# Editing a minibinder against a DUF192 domain-containing protein

The starting design was a 77-residue minibinder directed at a DUF192 domain-containing protein from Burkholderiales. All structures here were computed rather than measured, and every statement about binding is a prediction drawn from a modelled interface.

Target sequence: MVGVALAPLRLHRALSFKARLLGLHARPRLSPEQGLWLYPCRAVHTFGLAYDIDVVFLDAGLRVLKVHASLGPGRMAFCLRASSVVELHGGYCMGNPYYSNAIRQALVE

Starting binder sequence: MAADPNNMGIEFRAGDHPVTLVKAEPLDLDPDTGDPRRVRFHFITADGRPVTVTIPADDEVVDIADALEAARRVLDA

Modelled complex:
Amino acid sequence: MVGVALAPLRLHRALSFKARLLGLHARPRLSPEQGLWLYPCRAVHTFGLAYDIDVVFLDAGLRVLKVHASLGPGRMAFCLRASSVVELHGGYCMGNPYYSNAIRQALVE
Amino acid sequence: MAADPNNMGIEFRAGDHPVTLVKAEPLDLDPDTGDPRRVRFHFITADGRPVTVTIPADDEVVDIADALEAARRVLDA
Repeated sequence: MVGVALAPLRLHRALSFKARLLGLHARPRLSPEQGLWLYPCRAVHTFGLAYDIDVVFLDAGLRVLKVHASLGPGRMAFCLRASSVVELHGGYCMGNPYYSNAIRQALVE
Repeated sequence: MAADPNNMGIEFRAGDHPVTLVKAEPLDLDPDTGDPRRVRFHFITADGRPVTVTIPADDEVVDIADALEAARRVLDA
């Protein structure tokens, strides 16, 4: 879609132990411009999900360490250097090549 | 979802065997990145039998289906 400005990414914050553990199960499926930021966090799973998500591991400076695009159900991923994780609508990163800037903008506002 | 790999408590089936995933342990960590090459899964059956299987990670990701198939083979043996 050429000429249409993308909506800013909106990140819900999962900061308590319970919010991080429940993750996407505690909410409706994310829209394409919504995500969930899990902090602190360095391992995630997709057990019990019925759809793919994008997973982005961040260091303490919010730099991208690793991306798992369209991570399917029943998976577990680790990035032991990570300080936090962003979970996004599946396909977001492929469709938004500047996703790392969008993530940082959403977290520093 | 954030994972607490030392206390998971998630229920699955290994074939016809109900099992609970208790712990997922990253192994063979890359000294530069800390990324695991293998993950050890600790299951327990409904009657309390521990079953431990180790699955290679593909691009630092593991599929629970591989762990459950390995556990099924142990339990069917």

The binder's first three residues lay between a target helix and strand, forming backbone hydrogen bonds with Arg20, Ala43 and His45 of the target. Binder Val62 and Ile64 bonded similarly to target Met76 and Gly74. Nonpolar binder side chains met the target's Phe47, Met76, Phe78 and Leu80, while acidic ones paired with its Lys66 and Arg75.

Each variant carried one edit and was compared with the reference, the best design up to that point.

1. Binder leucine 21, a strand residue that only grazed target Phe47, was changed to tyrosine. Against the reference, the variant was predicted to bind more weakly, and it was dropped. The ring lay against target Phe47 and Met76, and binder Ala3 also reached Met76, but binder Met8 lost it. The larger side chain may have disturbed the existing packing.

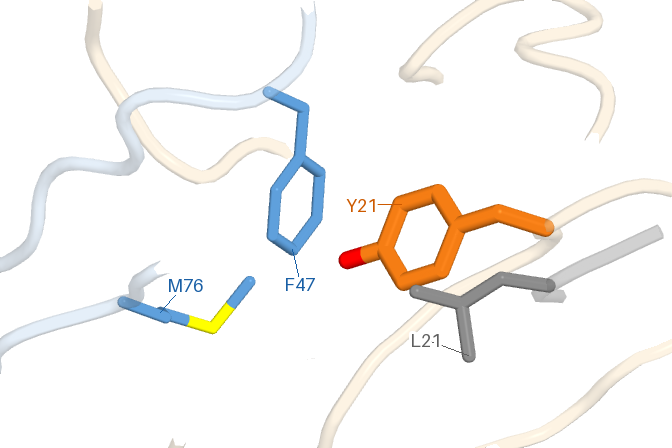
Leucine 21 to tyrosine beside target Phe47 and Met76, with the old side chain gray, the new one orange and target residues blue. Throughout, dashed lines are the polar contacts of just the one model drawn; the description keeps to bonds found in a majority of the models.

2. Binder alanine 3, which touched target Ala43 and Val44 and bonded to the Ala43 backbone, became isoleucine. The modelled hold on the target loosened, so alanine stayed. Isoleucine kept those contacts and added target His45 and Met76, while binder Phe41 also met Met76. These gains did not explain the decline.

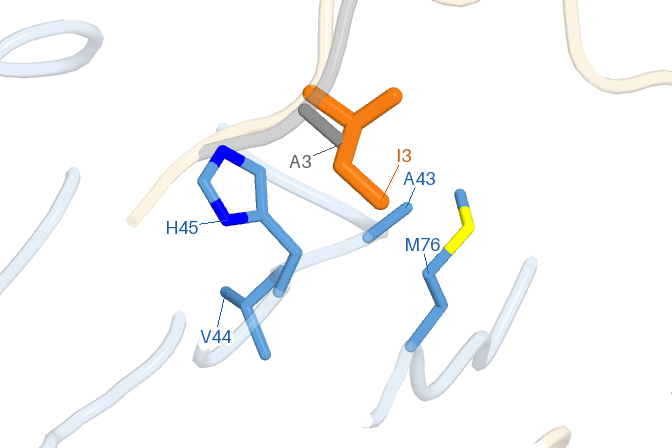
Alanine 3 to isoleucine, with target Ala43, Val44, His45 and Met76.

3. Binder glycine 34, in a loop that brushed target Leu80, was changed to aspartate. Predicted affinity stood above that of the reference, and this variant became the new reference. Aspartate rested against target Arg81, and binder Met1 picked up target Leu49. A negative charge beside the positive arginine probably helped, where glycine had offered no side chain.

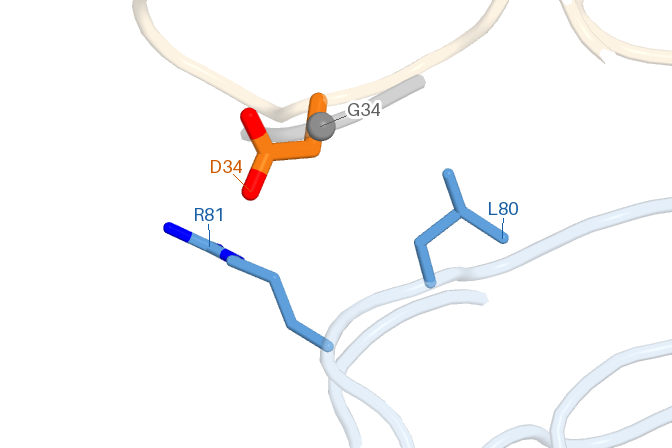
Glycine 34 to aspartate, with target Leu80 and Arg81.

4. Binder aspartate 63, a strand residue salt-bridged to target Arg75, became asparagine. There was reason to expect neither stronger nor weaker binding, and the reference stood. The neutral amide lost the bridge but still leaned on Arg75, and binder Pro5 gained target Phe78. The charge pair apparently contributed little, as often happens when water competes for both partners.

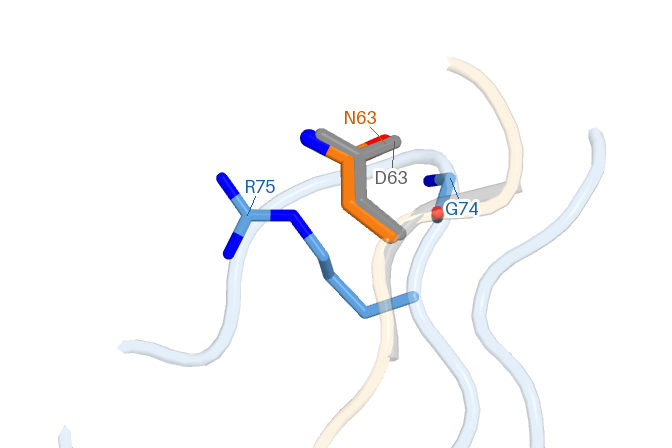
Aspartate 63 to asparagine, with target Gly74 and Arg75.

5. Binder threonine 33, a loop residue in light contact with target Arg81, was changed to arginine. The edit sharply impaired predicted binding and was discarded. The new arginine found no lasting partner. Binder Asp34 gained a backbone bond to target Leu80, but binder Met1, Ile10 and Pro26 lost target Leu49, His45 and Leu80, respectively. Such scattered changes suggested that the binder had shifted.

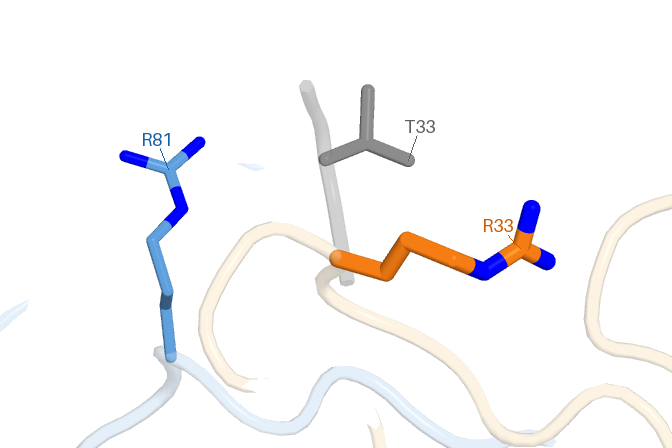
Threonine 33 to arginine, with target Arg81.

6. Binder isoleucine 10, which sat on a strand against target His45 and Phe47, became serine. The prediction was parity, leaving the reference in place. Serine hardly reached Phe47, but binder Leu21 settled against that ring, perhaps making up for the lost nonpolar surface.

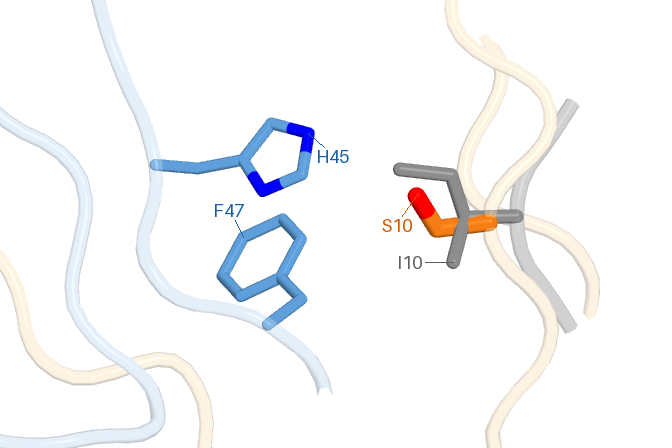
Isoleucine 10 to serine, with target His45 and Phe47.

7. Binder proline 26, a strand residue resting on target Phe78 and Leu80, was changed to tyrosine. Variant and reference were predicted to bind about equally, so proline stayed. Tyrosine additionally reached target Met76, while binder Met8 and Ala24 lost it. Binder Asp35 and Pro36 engaged target Leu80 as binder Leu29 left it, and binder Ala57 met target Phe78. Gains and losses seemed to cancel.

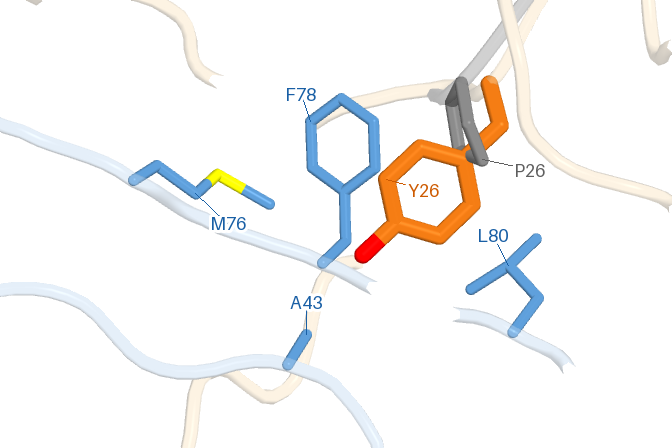
Proline 26 to tyrosine, with target Met76, Phe78 and Leu80.

8. Binder threonine 33, at the edge of target Arg81, became tyrosine. The computed hold was far looser, and the edit was rejected. Tyrosine made no persistent contact, binder Asp32 lost its backbone bond to Arg81, and binder Ala3 and Val62 lost packing with target Val44 and Met76. Since charged and aromatic replacements both fared badly, the compact threonine may have supported the loop's shape.

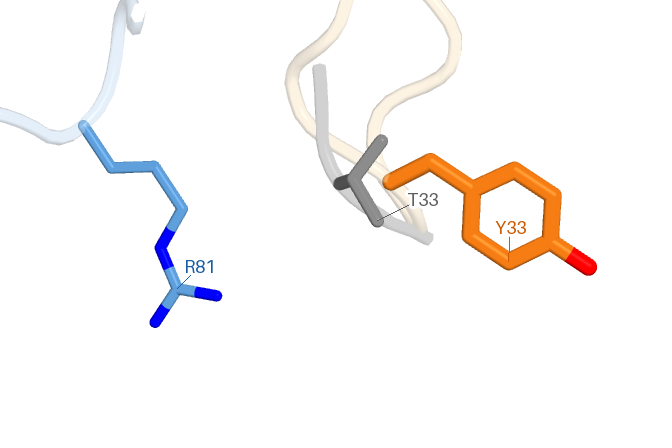
Threonine 33 to tyrosine, with target Arg81.

9. Binder glutamate 60, a loop residue salt-bridged to target Lys66, was changed to alanine. Predicted affinity rose above that of the reference, so this variant, which also carried Asp34, replaced it. Ala60 formed a backbone hydrogen bond with target Phe78, while binder Asp59 met target His68 and binder Val61 met target Ala77. The shorter side chain probably let the backbone approach and extend its pairing with the target strand.

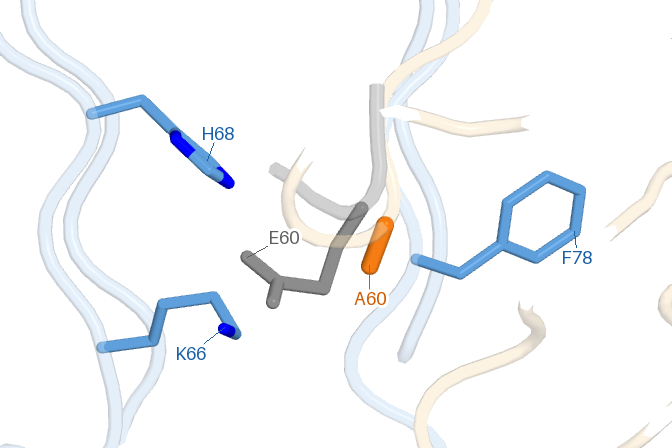
Glutamate 60 to alanine, with target Lys66, His68 and Phe78.

10. Binder proline 36, which lay in a loop against target Phe78, became phenylalanine. Much weaker binding was expected from the model, and proline was retained. The new ring still touched Phe78, as binder Pro5 now did, but binder Thr33, Asp59 and Val61 lost target Arg81, His68 and Ala77, respectively. Added bulk, or the loss of proline's rigidity, may have unsettled both loops.

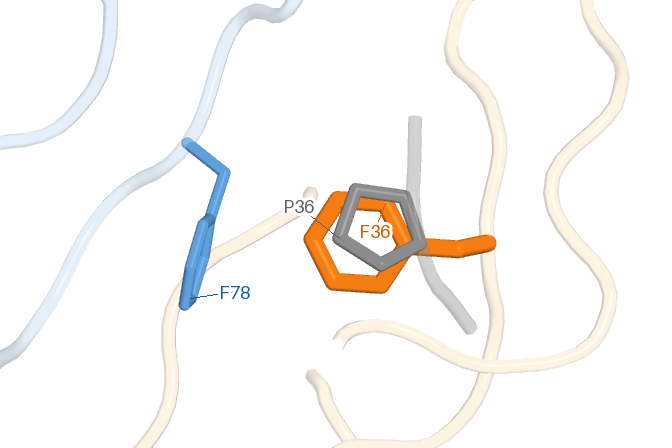
Proline 36 to phenylalanine, with target Phe78.

11. Binder methionine 1, nestled among target Leu22, Gly23, His25 and His45, was changed to asparagine. The edit left predicted binding essentially unmoved and was not adopted. Asparagine gave up Leu22 but hydrogen-bonded to target His25 and the Leu24 backbone. The binder's backbone bonds to target His45 and Glu87 survived, and polar contacts apparently stood in for nonpolar ones.

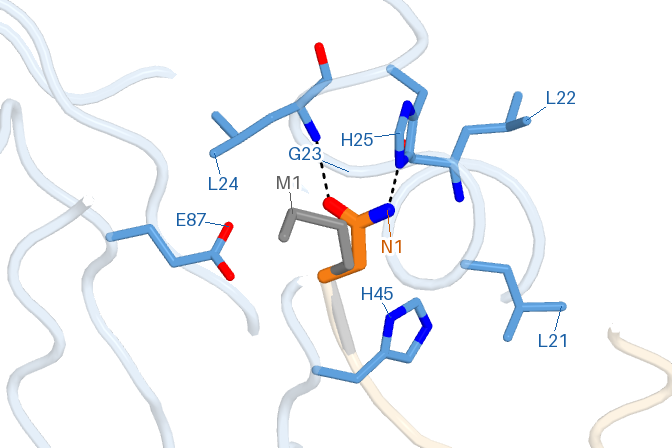
Methionine 1 to asparagine, with target Leu22, Gly23, Leu24, His25, His45 and Glu87.

12. Binder alanine 2, which touched target Arg20 and bonded to its backbone, became leucine. Predicted affinity showed no real gain or loss, so alanine remained. Leucine preserved the bond and reached target Phe17 and Cys41. There seemed to be room here, but little reward for filling it.

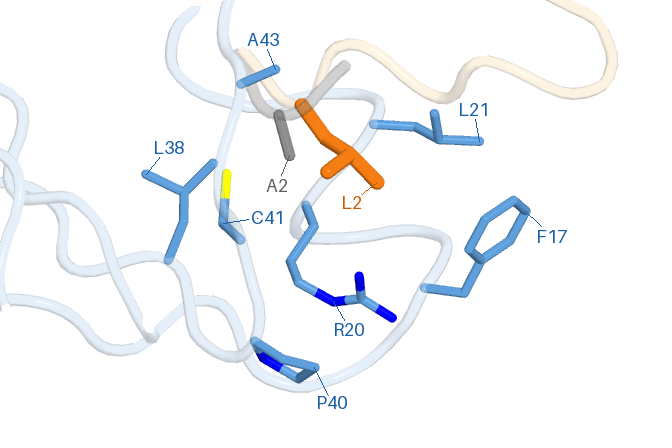
Alanine 2 to leucine, with target Phe17, Arg20 and Cys41.

13. Binder alanine 3, seated against target Ala43 and Val44, was changed to valine. The variant was predicted to bind much like the reference, which was kept. Valine retained the backbone bond and added target His45 and Met76, while binder Met1 gained target Leu21. Isoleucine had touched the same residues on an earlier reference, so contacts alone could not explain their different outcomes.

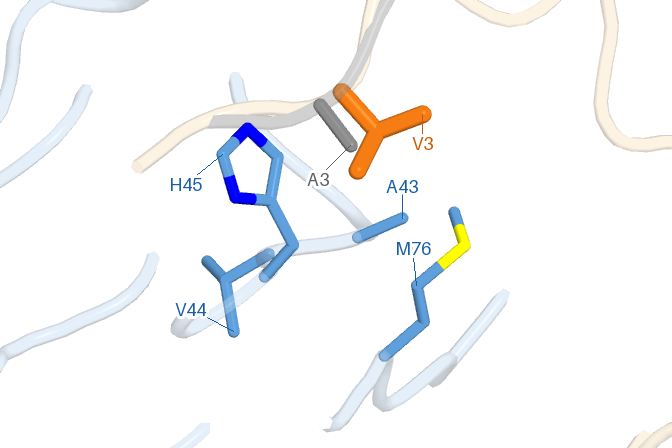
Alanine 3 to valine, with target Ala43, Val44, His45 and Met76.

14. Binder aspartate 32, whose backbone bonded to target Arg81, became phenylalanine. The modelled hold was neither tighter nor looser, and the edit was set aside. That bond persisted, although binder Thr33 lost its own to Arg81. A contact made through the backbone plausibly depended little on the side chain.

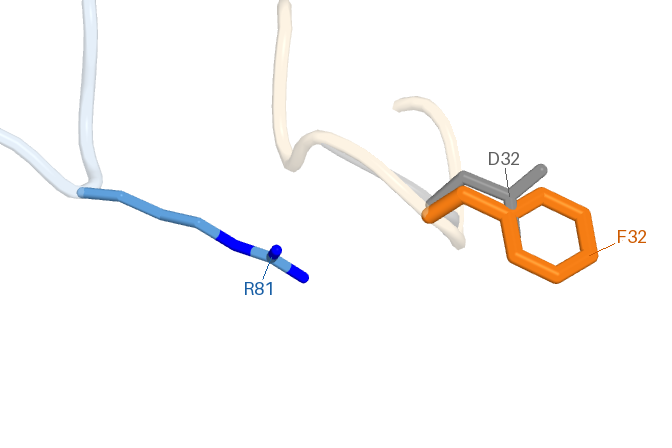
Aspartate 32 to phenylalanine, with target Arg81.

15. Binder alanine 77, the final residue of the chain and clear of the target, was changed to glutamine. Predicted affinity stood level with that of the reference, which remained. Glutamine also made no lasting contact, presumably being too remote to matter.

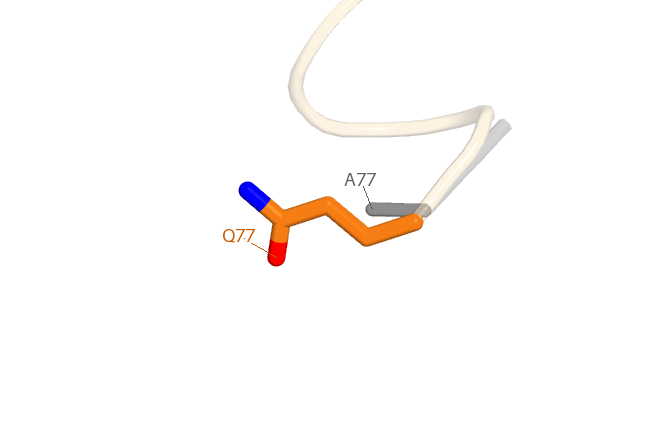
Alanine 77 to glutamine, with no target residue near enough to draw.

16. Binder valine 39, a strand residue against target Phe78, became isoleucine. There was reason to expect similar binding, and valine stayed. Isoleucine met the same ring, while binder Val62 lost packing with target Met76. Either branched nonpolar side chain appeared adequate.

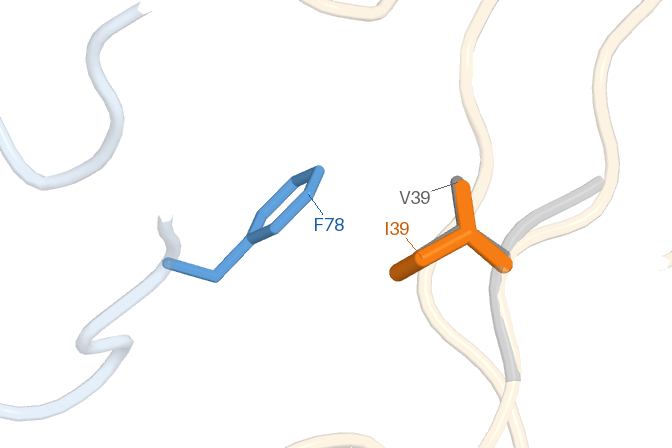
Valine 39 to isoleucine, with target Phe78.

17. Binder methionine 8, which reached from a loop to target Met76, was changed to glutamine. The edit made little difference to predicted binding and was not carried forward. Glutamine let go of the target, and binder Ile10 lost target His45. Both contacts were probably peripheral.

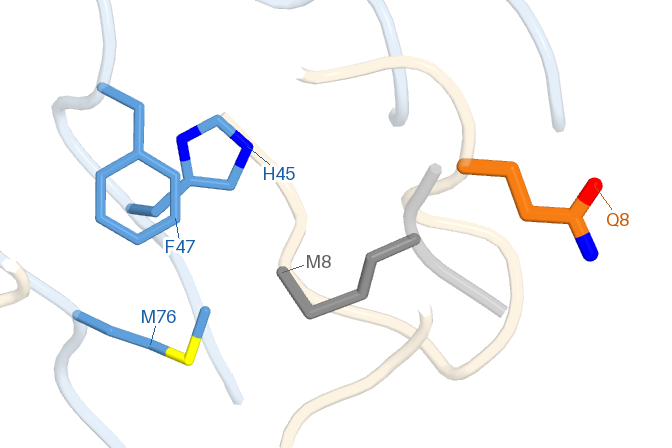
Methionine 8 to glutamine, with target His45, Phe47 and Met76.

18. Binder proline 31, in faint contact with target Arg81, became alanine. The prediction was parity, so the reference held. Alanine skimmed Arg81 just as lightly, suggesting that this part of the loop did not need proline's rigidity.

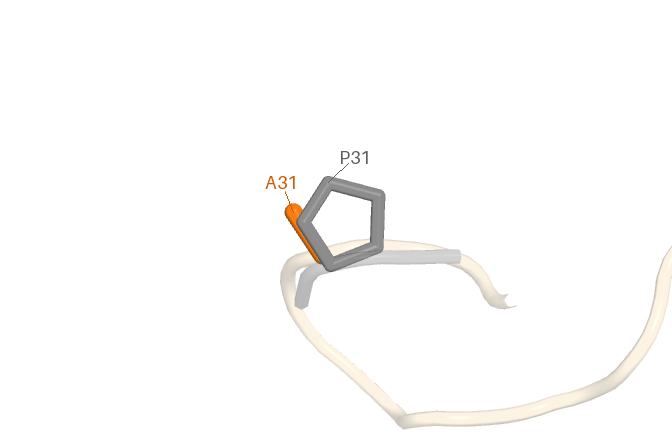
Proline 31 to alanine, with no target residue near enough to draw.

19. Binder alanine 3, backbone-bonded to target Ala43 and touching Val44, was changed to methionine. Variant and reference were predicted to bind about equally, and alanine was kept. Methionine only brushed target Leu21 and Ala43, and the backbone bond disappeared. The contacts did not explain why this cost so little.

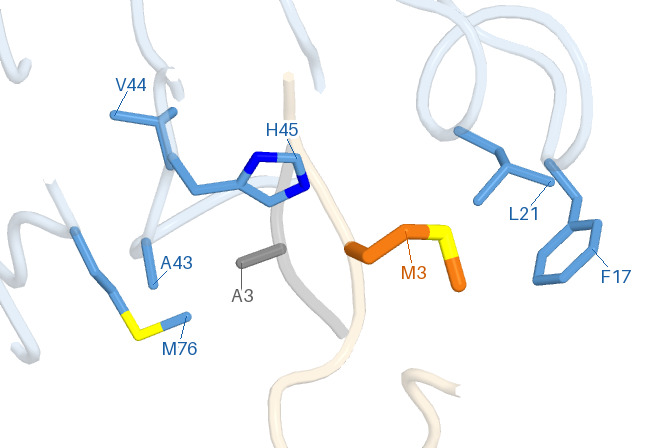
Alanine 3 to methionine, with target Leu21, Ala43 and Val44.

The best design overall was variant 9, combining glycine 34 to aspartate with glutamate 60 to alanine. It was predicted to bind far better than the starting design, with a confidently modelled interface. In that model, binder Asp34 formed a salt bridge with target Arg81, and binder Asp35 and Asp59 both paired with target Lys66.

Final binder sequence: MAADPNNMGIEFRAGDHPVTLVKAEPLDLDPDTDDPRRVRFHFITADGRPVTVTIPADDAVVDIADALEAARRVLDA

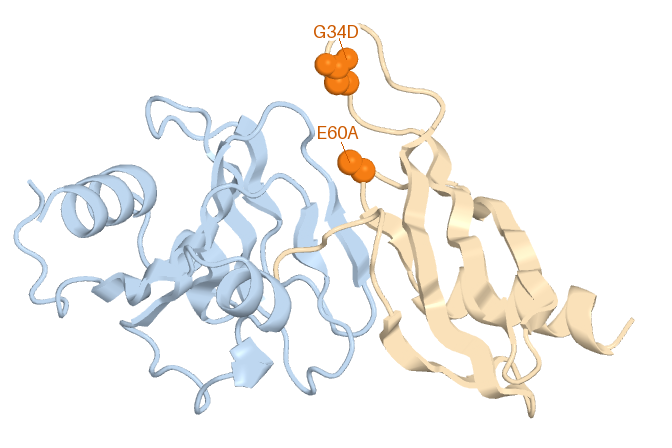
The final complex, with the target pale blue, the binder pale orange and the side chains changed from the start as orange spheres.

For this target, the predictions favored backbone pairing at two sites: binder residues 1 to 3 against target Arg20, Ala43 and His45, and binder Ala60, Val62 and Ile64 against target Phe78, Met76 and Gly74. Position 60 did better with small alanine than with glutamate, even at the price of a salt bridge. At position 3, no larger residue improved on alanine.

Around this pairing, the favored design covered target Phe47 with binder Phe12 and Ile64, neither of which was varied, and target Phe78 with compact nonpolar residues at binder positions 26, 36 and 39. Near target Arg81, the models preferred aspartate at binder position 34, with Thr33 and Pro36 left intact. The charge at binder position 63 and the nonpolar side chains at 1, 8 and 10 appeared individually dispensable. The predictions argued most strongly against bulky replacements at 33 and 36, and also against tyrosine at 21 and isoleucine at 3. Touching more of the target was not enough to improve predicted binding.